# An antibody Fv against a fungal DRBM domain

The target is a DRBM domain-containing protein from Gelatoporiaceae, possibly represented here by a single domain. Its site centres on two strands, running from Arg41 to Glu51 through a turn at Gln45 and Gly46, flanked by helices and another strand carrying Val24.

Target sequence: MSTDDGVVALNNLLQQRNELHLLVWEDKPSGPRHDTIWTSRCRLQGEVIGEGQGGQKQKARNMAAKEAVKALTNLENH

Starting Fv: VH: EVQLQESGPGLVKPGGSLSLSCAASGFTLSYSLFSWVRQTPERGLEWVAYISSIGYHDYAPSTVKGRFTVSRDNAKNTLYLQMNSLTSEDTAVYYCAARNIGTKNLKPYWGQGTLVTVSS VL: DIQMTQSPASLSASVGDRVTITCRASENFIPGLAWYQQKPGKSPKLLVYNTDILQEGVPSRFSGSGSGTDFSLTISSLQPEDFATYYCQHTSQDPRTFGSGTKLEIK

Folding the sequences together gives this model.
């Protein structure tokens, strides 16, 4: 299952950087109670490095974390 | 060596518009997180706006939100703040500040500041 | 919005003194507080981030502490170059509000 791998990958990457303690999650529900959409942001030292949405908080966090891993690993620098 | 340089000072009448720029050198903008912070003697430092390396942005409360827009041009290594519907309350020294998520400890860098005056 | 109440607004002290500046949040927030030093005509300089982590190049006489809504910056032995204005800022959520500042003057 790869749906939760993003948060684990982010935690591992930040642990290797000795920056895991600087990671903070911001989770906000929106929409009607029976159809809640979660928006999750991960902040590193207050700076938003990933954002995601989903019907459950953990899915929103996983999306945000995958975006953050891309930013931190410089995948756009080939 | 990292340097940030805001555009020169601006004078504008109430209701007018002004665009500030902040030119960055010594690091790649695409991994940078930027803030605009302004300062007056009366109110001290006030956070204005923020734009992240992934394009997330947010603005200070209703006194700024809706009137100001932050953007970035990675090809020019430049950050912008578009300010509309200006009032005398917007008179301040404006700083840009940057952090690079690829560098150790997210060390912040500051420009020297530029004065914006909103006056009749 | 979270408001940051900083005290004292001004402080007179002598070289060698131990000084403490406080910052109180109007409500709990996601942990993450910064302290800045600013000298006249200069841009702010970060001293402490994430409440208690000293920025690279900042002398060890500076330290930060706090939790919940109550935070402090301590200078253990004041030096001539420490006379400046100090600001706190909460940084873990928007808006990233600054405190009103504390002006530290030589006695």
């Amino acid at each position: 299952m790869s749906t939760d791998d993003g948060v684990v990958a982010l935690n591992n990457l930040l642990q290797q950087r000795n920056e895991l303690h600087l990671l903070v999650w911001e989770d906000k529900p929106s929409g009607p109670r029976h159809d809640t959409i979660w928006t999750s942001r991960c902040r590193l030292q207050g700076e938003v490095i990933g954002e995601g949405q989903g019907g459950q908080k953990q899915k929103a966090r996983n999306m945000a974390a995958k975006e953050a891993v891309k930013a931190l690993t410089n995948l756009e620098n080939h | 060596e990292v340097q940030l340089q805001e555009s020169g000072p601006g004078l504008v009448k109430p209701g007018g518009s002004l665009s500030l720029s902040c030119a960055a050198s010594g690091f790649t903008l695409s991994y940078s997180l930027f803030s605009w912070v302004r300062q007056t003697p009366e109110r001290g430092l006030e956070w204005v706006a923020y734009i992240s390396s992934i394009g997330y942005h947010d603005y200070a409360p209703s006194t700024v939100k809706g009137r100001f827009t932050v953007s970035r041009d990675n090809a020019k290594n430049t950050l912008y703040l578009q300010m509309n519907s200006l009032t005398s309350e917007d008179t301040a020294v404006y700083y840009c500040a940057a952090r690079n998520i690829g560098t150790k400890n997210l060390k912040p860098y500051w420009g020297q500041g530029t004065l914006v005056t909103v006056s009749s | 919005d979270i408001q940051m109440t900083q005290s004292p607004a001004s402080l007179s002290a002598s070289v060698g003194d131990r000084v403490t500046i406080t910052c109180r949040a109007s409500e709990n927030f996601i942990p993450g507080l910064a302290w800045y030093q600013q000298k006249p005509g200069k841009s702010p300089k970060l001293l402490v981030y994430n409440t208690d982590i000293l920025q690279e190049g900042v002398p060890s006489r500076f330290s930060g502490s706090g939790s919940g809504t109550d935070f402090s910056l301590t200078i253990s032995s004041l030096q001539p170059e420490d006379f400046a204005t100090y600001y706190c800022q909460h940084t873990s959520q928007d808006p990233r509000t600054f405190g009103s500042g504390t002006k530290l003057e030589i006695k």

All structures and binding changes here are computational predictions, unconfirmed by measurement. Numbering is sequential along each chain. Binder residues are labelled heavy-chain or light-chain; unlabelled residues are the target's. Each candidate is built from, and compared with, the best design so far, called the reference.

## The strand surfaces

The first candidate pairs heavy-chain Y56F, whose CDR-H2 tyrosine rests on Arg41 and Val48, with light-chain Y49G, whose framework tyrosine meets Leu22 and Gln45. It is predicted to perform on par with the reference, which stands. The phenylalanine keeps both contacts and the glycine keeps neither, suggesting that the heavy-chain hydroxyl and light-chain ring are dispensable here.

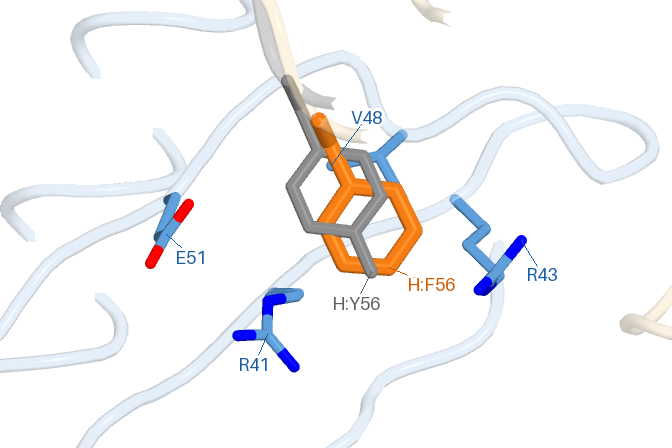
Heavy-chain Y56F near Arg41 and Val48, with the old side chain gray, the new one orange and target residues blue. Here and below, any dashes link polar atoms that lie close in one sampled model; a bond that most other predictions lack is treated as absent in the text.

Light-chain I30R replaces a CDR-L1 contact with Val24, and light-chain T91D a CDR-L3 threonine that grazes Gly46. With both, the Fv is expected to bind equally well, and the reference stays. The arginine only brushes the target, but light-chain Pro31 takes over Val24 and the aspartate settles against Gly46, perhaps compensating.

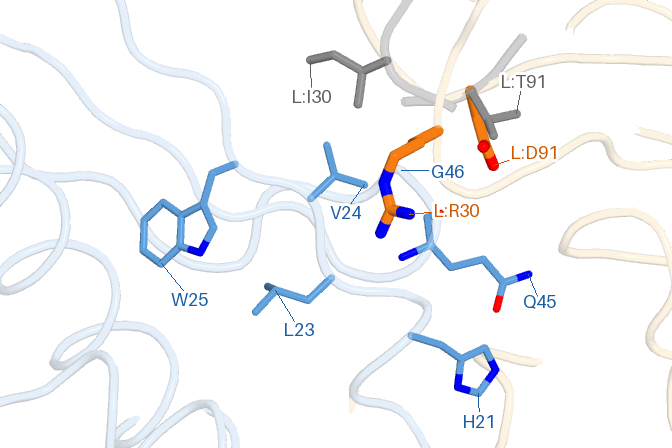
Light-chain I30R and T91D near Val24 and Gly46.

Heavy-chain H57T changes a residue without steady contact, while light-chain R96Y removes an arginine that bonds to the Gly46 backbone and pairs with Glu47, despite lying near Arg43. This candidate is a weaker predicted binder and is dropped. It has no reliable pose, so the arginine's loss is only a plausible cause.

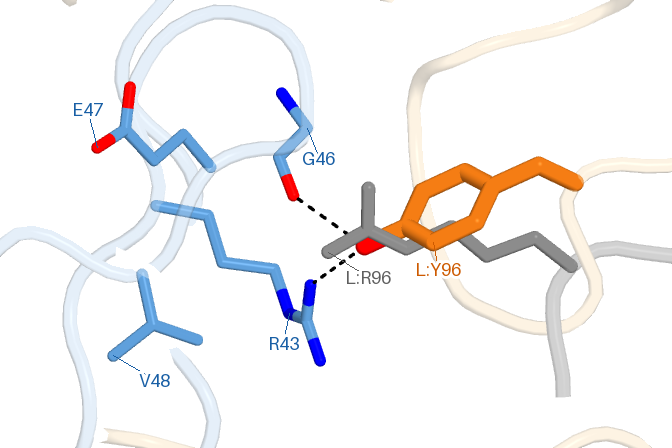
Light-chain R96Y near Arg43, Gly46 and Glu47.

Heavy-chain S52A removes a hydrogen bond to the Val48 backbone, and light-chain Q93N shortens a residue skimming Arg43. The modelled interaction is reinforced, and this becomes the reference. The alanine lightly touches Val48, and the asparagine Glu26 and Arg43. Such faint contacts do not explain the gain.

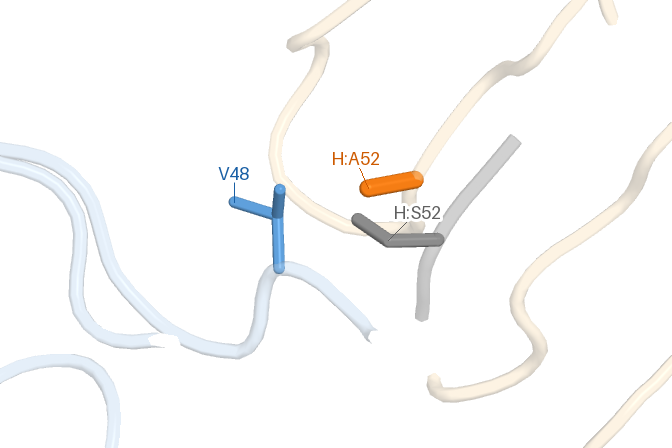
Heavy-chain S52A beside Val48.

## CDR-H1 and its neighbours

Heavy-chain L33K replaces a leucine lying against Glu47, and light-chain N93T changes the asparagine near Glu26 and Arg43. The candidate is predicted to perform far worse and is set aside. No dependable pose emerges; lysine complements the charge of Glu47 but may not fit here.

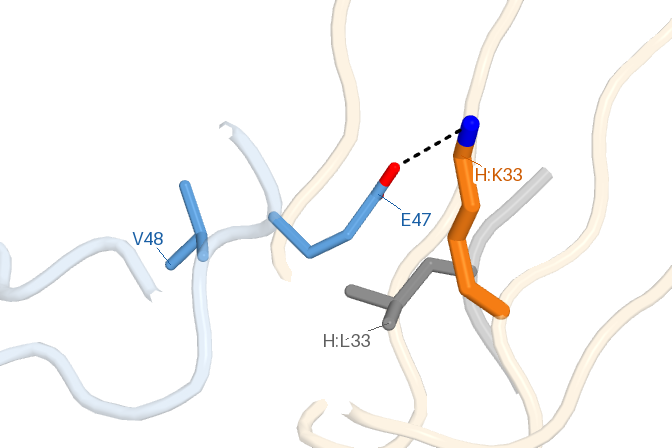
Heavy-chain L33K near Glu47 and Val48.

Heavy-chain Y31Q removes a tyrosine that now covers Ala71 and Leu75 and hydrogen-bonds to Asn74. Heavy-chain N105R changes a CDR-H3 residue grazing Glu19 and Gln45. The Fv is expected to bind worse, so neither is kept. The glutamine retains only Leu75 and the arginine merely brushes Glu19. A broad ring probably covers this helix better.

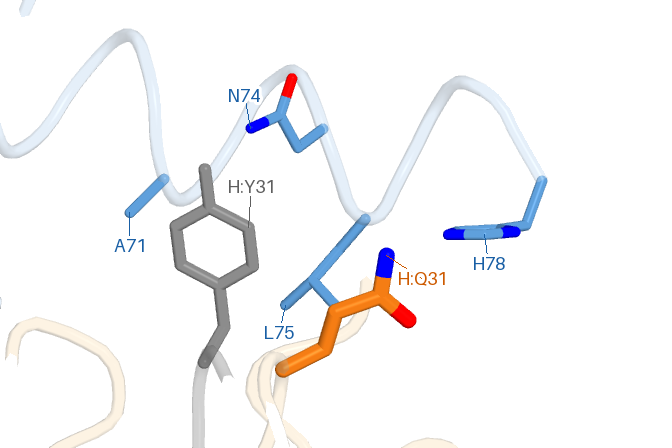
Heavy-chain Y31Q near Ala71, Asn74 and Leu75.

Heavy-chain L33G strips away the leucine on Glu47, while heavy-chain L106I reshapes a CDR-H3 contact with Leu44, Gln45 and Glu47. The result is a stronger predicted binder and the new reference. The glycine hardly touches Glu47; the isoleucine keeps Leu44 and Gln45 and bonds to the latter through its backbone. Heavy-chain Ala52, Arg99 and Ile101 gain packing, although light-chain Arg96 loses its salt bridge. Less bulk may let the loops seat closer.

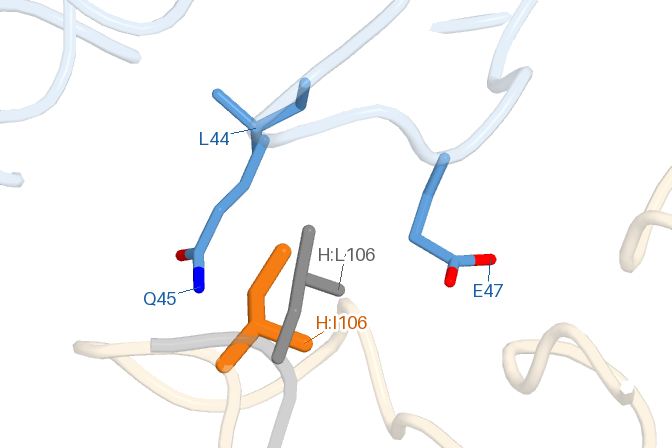
Heavy-chain L106I near Leu44, Gln45 and Glu47.

Heavy-chain G33K fills that space beside Glu47, and heavy-chain Y56E replaces the ring on Arg41 and Val48, which now also hydrogen-bonds to Arg43. The modelled interaction is severely undermined, and both are discarded. As with the earlier lysine, no reliable pose is found. Crowding, loss of the ring or both could be responsible.

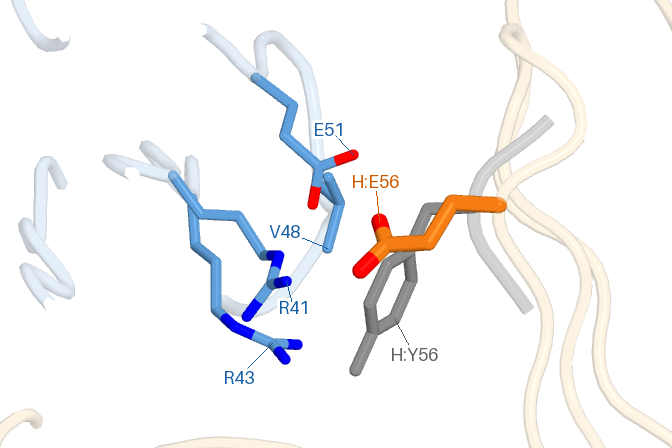
Heavy-chain Y56E near Arg41, Arg43 and Val48, with the variant laid onto the earlier design's pose.

## Glu47 and Val48

Heavy-chain Y50D replaces a CDR-H2 tyrosine that packs against Glu47 and Val48 and hydrogen-bonds to both, the latter at its backbone. Light-chain S92K changes a serine skimming Arg43 and Gly46. Predicted performance is worse, and the reference holds. The lysine only grazes Arg43, and the aspartate makes no steady contact, probably being too short and repelled by Glu47. Heavy-chain Arg99 also loses its bond to the Gln45 backbone.

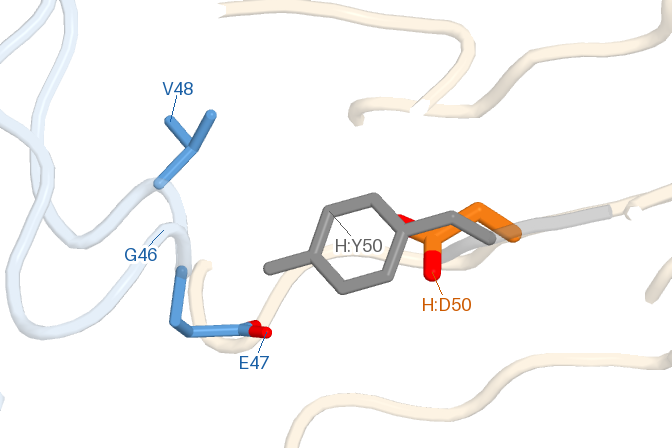
Heavy-chain Y50D near Glu47 and Val48.

Heavy-chain Y50N puts a neutral residue in place of the same tyrosine, while light-chain D94E lengthens the salt-bridge partner of Arg43. The Fv is expected to bind far worse, so both are dropped. The salt bridge survives, but the asparagine loses the target, suggesting that charge alone does not explain the aspartate's result.

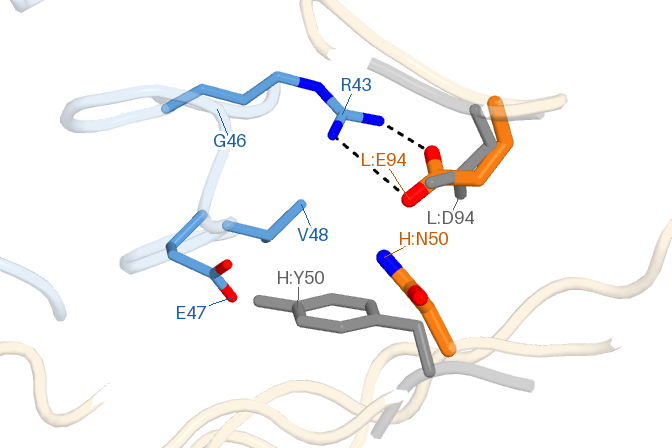
Heavy-chain Y50N and light-chain D94E near Arg43, Glu47 and Val48.

Heavy-chain Y50F removes just that tyrosine's hydroxyl, alongside heavy-chain S30P at a position without steady contact. This is a far weaker predicted binder and is not kept. The ring still meets Glu47, but both hydrogen bonds vanish, as does the salt bridge from heavy-chain Arg99. The hydroxyl appears important, though the proline could also distort CDR-H1.

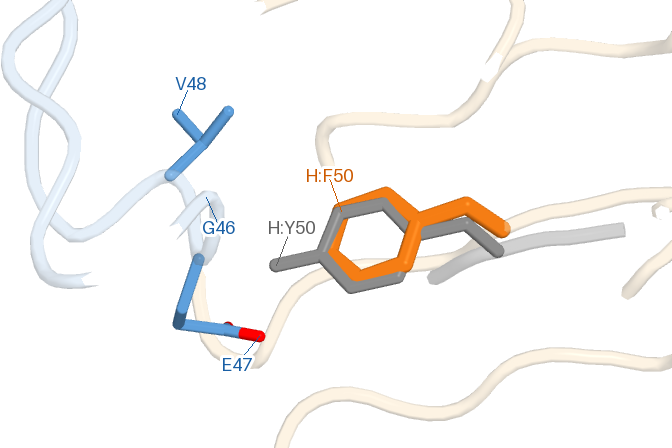
Heavy-chain Y50F near Glu47 and Val48.

## The flanking helices and strand edge

Heavy-chain S53G removes a slight touch on Val48, and heavy-chain K104R changes a lysine brushing Arg17 and Glu19. The modelled interaction is undermined, leaving the reference in place. The arginine lies against Arg17 and bonds to the Gln16 backbone, but the glycine makes no steady contact and light-chain Asn93 loses contacts with Glu26 and Arg43. Like charges or a looser CDR-H2 may contribute.

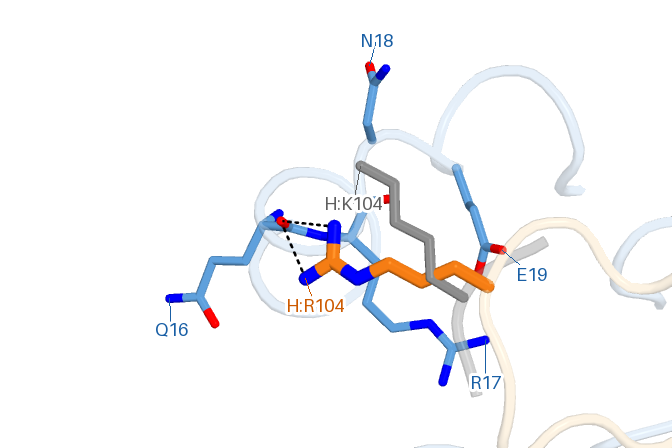
Heavy-chain K104R near Gln16, Arg17 and Glu19.

Heavy-chain I54F enlarges a residue covering Val48, Ile49, Gly50 and Glu67, while heavy-chain Y56Q replaces the tyrosine on Arg41, Arg43 and Val48. The candidate is predicted to perform far worse and is discarded. The phenylalanine trades Glu67 for Glu51, the glutamine loses contact, and heavy-chain Arg99 loses its salt bridge. Together with Y56F and Y56E, this points to a need for the ring at heavy-chain position 56.

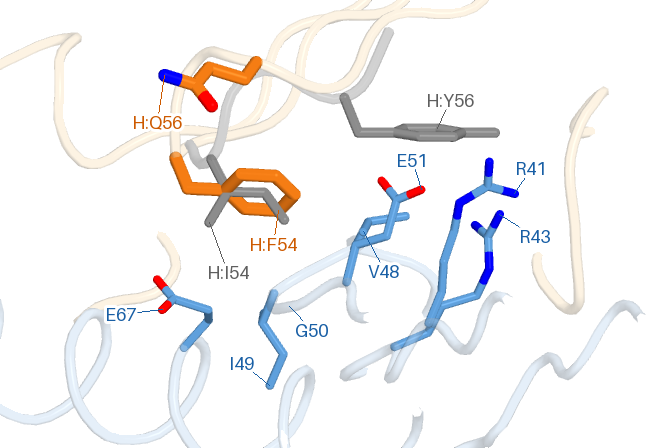
Heavy-chain I54F and Y56Q near Arg41, Val48, Ile49 and Glu67.

Heavy-chain G102R adds a side chain where glycine grazes Arg17, and light-chain Y49F trims the tyrosine on Leu22 and Gln45. The Fv is expected to bind equally well, and the reference remains. The phenylalanine keeps both contacts, while the arginine bonds to the Lys70 and Ala71 backbones and meets Leu72 and Thr73. Losses at Glu26 and Arg43 may offset this.

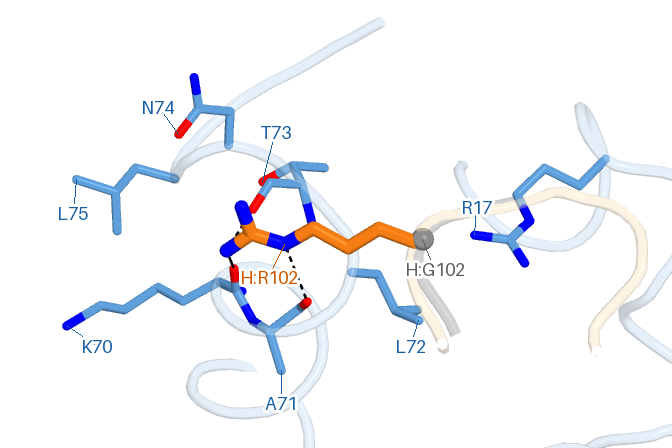
Heavy-chain G102R near Lys70, Ala71, Leu72 and Thr73.

## Around the Gln45 turn

Heavy-chain Y50D again replaces the tyrosine on Glu47 and Val48, now with light-chain D94S at the salt bridge to Arg43. This is a far weaker predicted binder and is dropped. The aspartate again lacks contact, and the serine only skims Glu26 and Arg43. The fall exceeds that of the earlier Y50D candidate, suggesting that the bridge matters, although light-chain position 92 also differs.

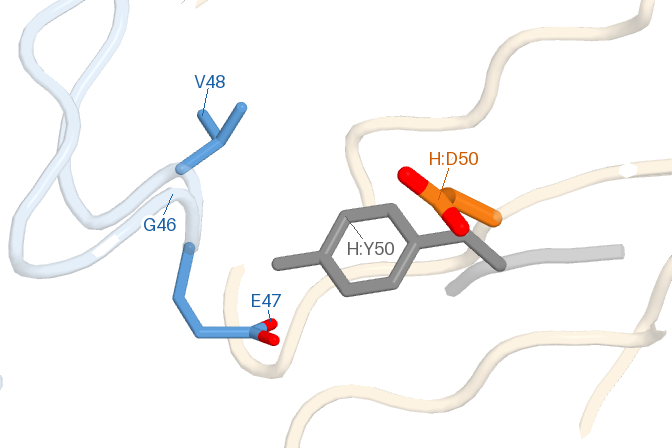
Heavy-chain Y50D near Gly46, Glu47 and Val48.

Light-chain G32F adds a ring at a CDR-L1 position without steady contact, and light-chain T91Y another where threonine grazes Gly46. The modelled interaction is reinforced, and both are carried forward. The phenylalanine covers Leu22, Val24 and Gln45, and the tyrosine also meets Gln45. Heavy-chain Gly102, Thr103 and Lys104 gain backbone bonds to Arg17, Gln45 and Glu19 respectively, while heavy-chain Ile106 loses Leu44 and its backbone bond, and light-chain Tyr49 loses Leu22. The rings probably fill an underused space.

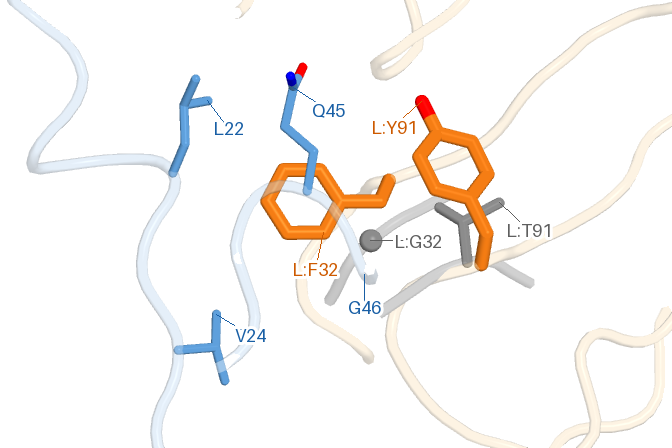
Light-chain G32F and T91Y near Leu22, Val24 and Gln45.

## The whole interface

This last candidate is the best overall, carrying heavy-chain L33G, S52A and L106I and light-chain G32F, T91Y and Q93N. It is predicted to bind far better than the start, with moderate confidence in the interface.

Final Fv: VH: EVQLQESGPGLVKPGGSLSLSCAASGFTLSYSGFSWVRQTPERGLEWVAYIASIGYHDYAPSTVKGRFTVSRDNAKNTLYLQMNSLTSEDTAVYYCAARNIGTKNIKPYWGQGTLVTVSS VL: DIQMTQSPASLSASVGDRVTITCRASENFIPFLAWYQQKPGKSPKLLVYNTDILQEGVPSRFSGSGSGTDFSLTISSLQPEDFATYYCQHYSNDPRTFGSGTKLEIK

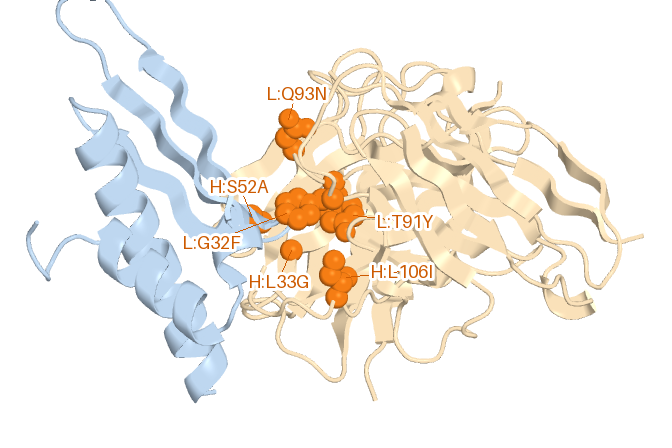
The final complex, with the target pale blue, the binder pale orange and side chains that differ from the start as orange spheres.

Because edits come in pairs, individual preferences remain inferences. The predictions favor a binder anchored on Gln45 through Ile49. Glu47 and Val48 want the ring and hydroxyl of heavy-chain Tyr50, with heavy-chain Arg99 pairing with Glu47 and heavy-chain Ile54 and Ile101 covering Ile49. Arg41 and Val48 suit an aromatic at heavy-chain position 56, and Arg43 an acid at light-chain position 94.

Around this core, the predictions favor aromatics at light-chain positions 32 and 91 to enclose Gln45 and reach Leu22 and Val24, tyrosine at heavy-chain position 31 against Asn74 and Leu75, and small residues at heavy-chain positions 33 and 52. They argue against lysine at heavy-chain position 33, any tested replacement of heavy-chain Tyr50, glutamate or glutamine at heavy-chain position 56, and tyrosine in place of light-chain Arg96.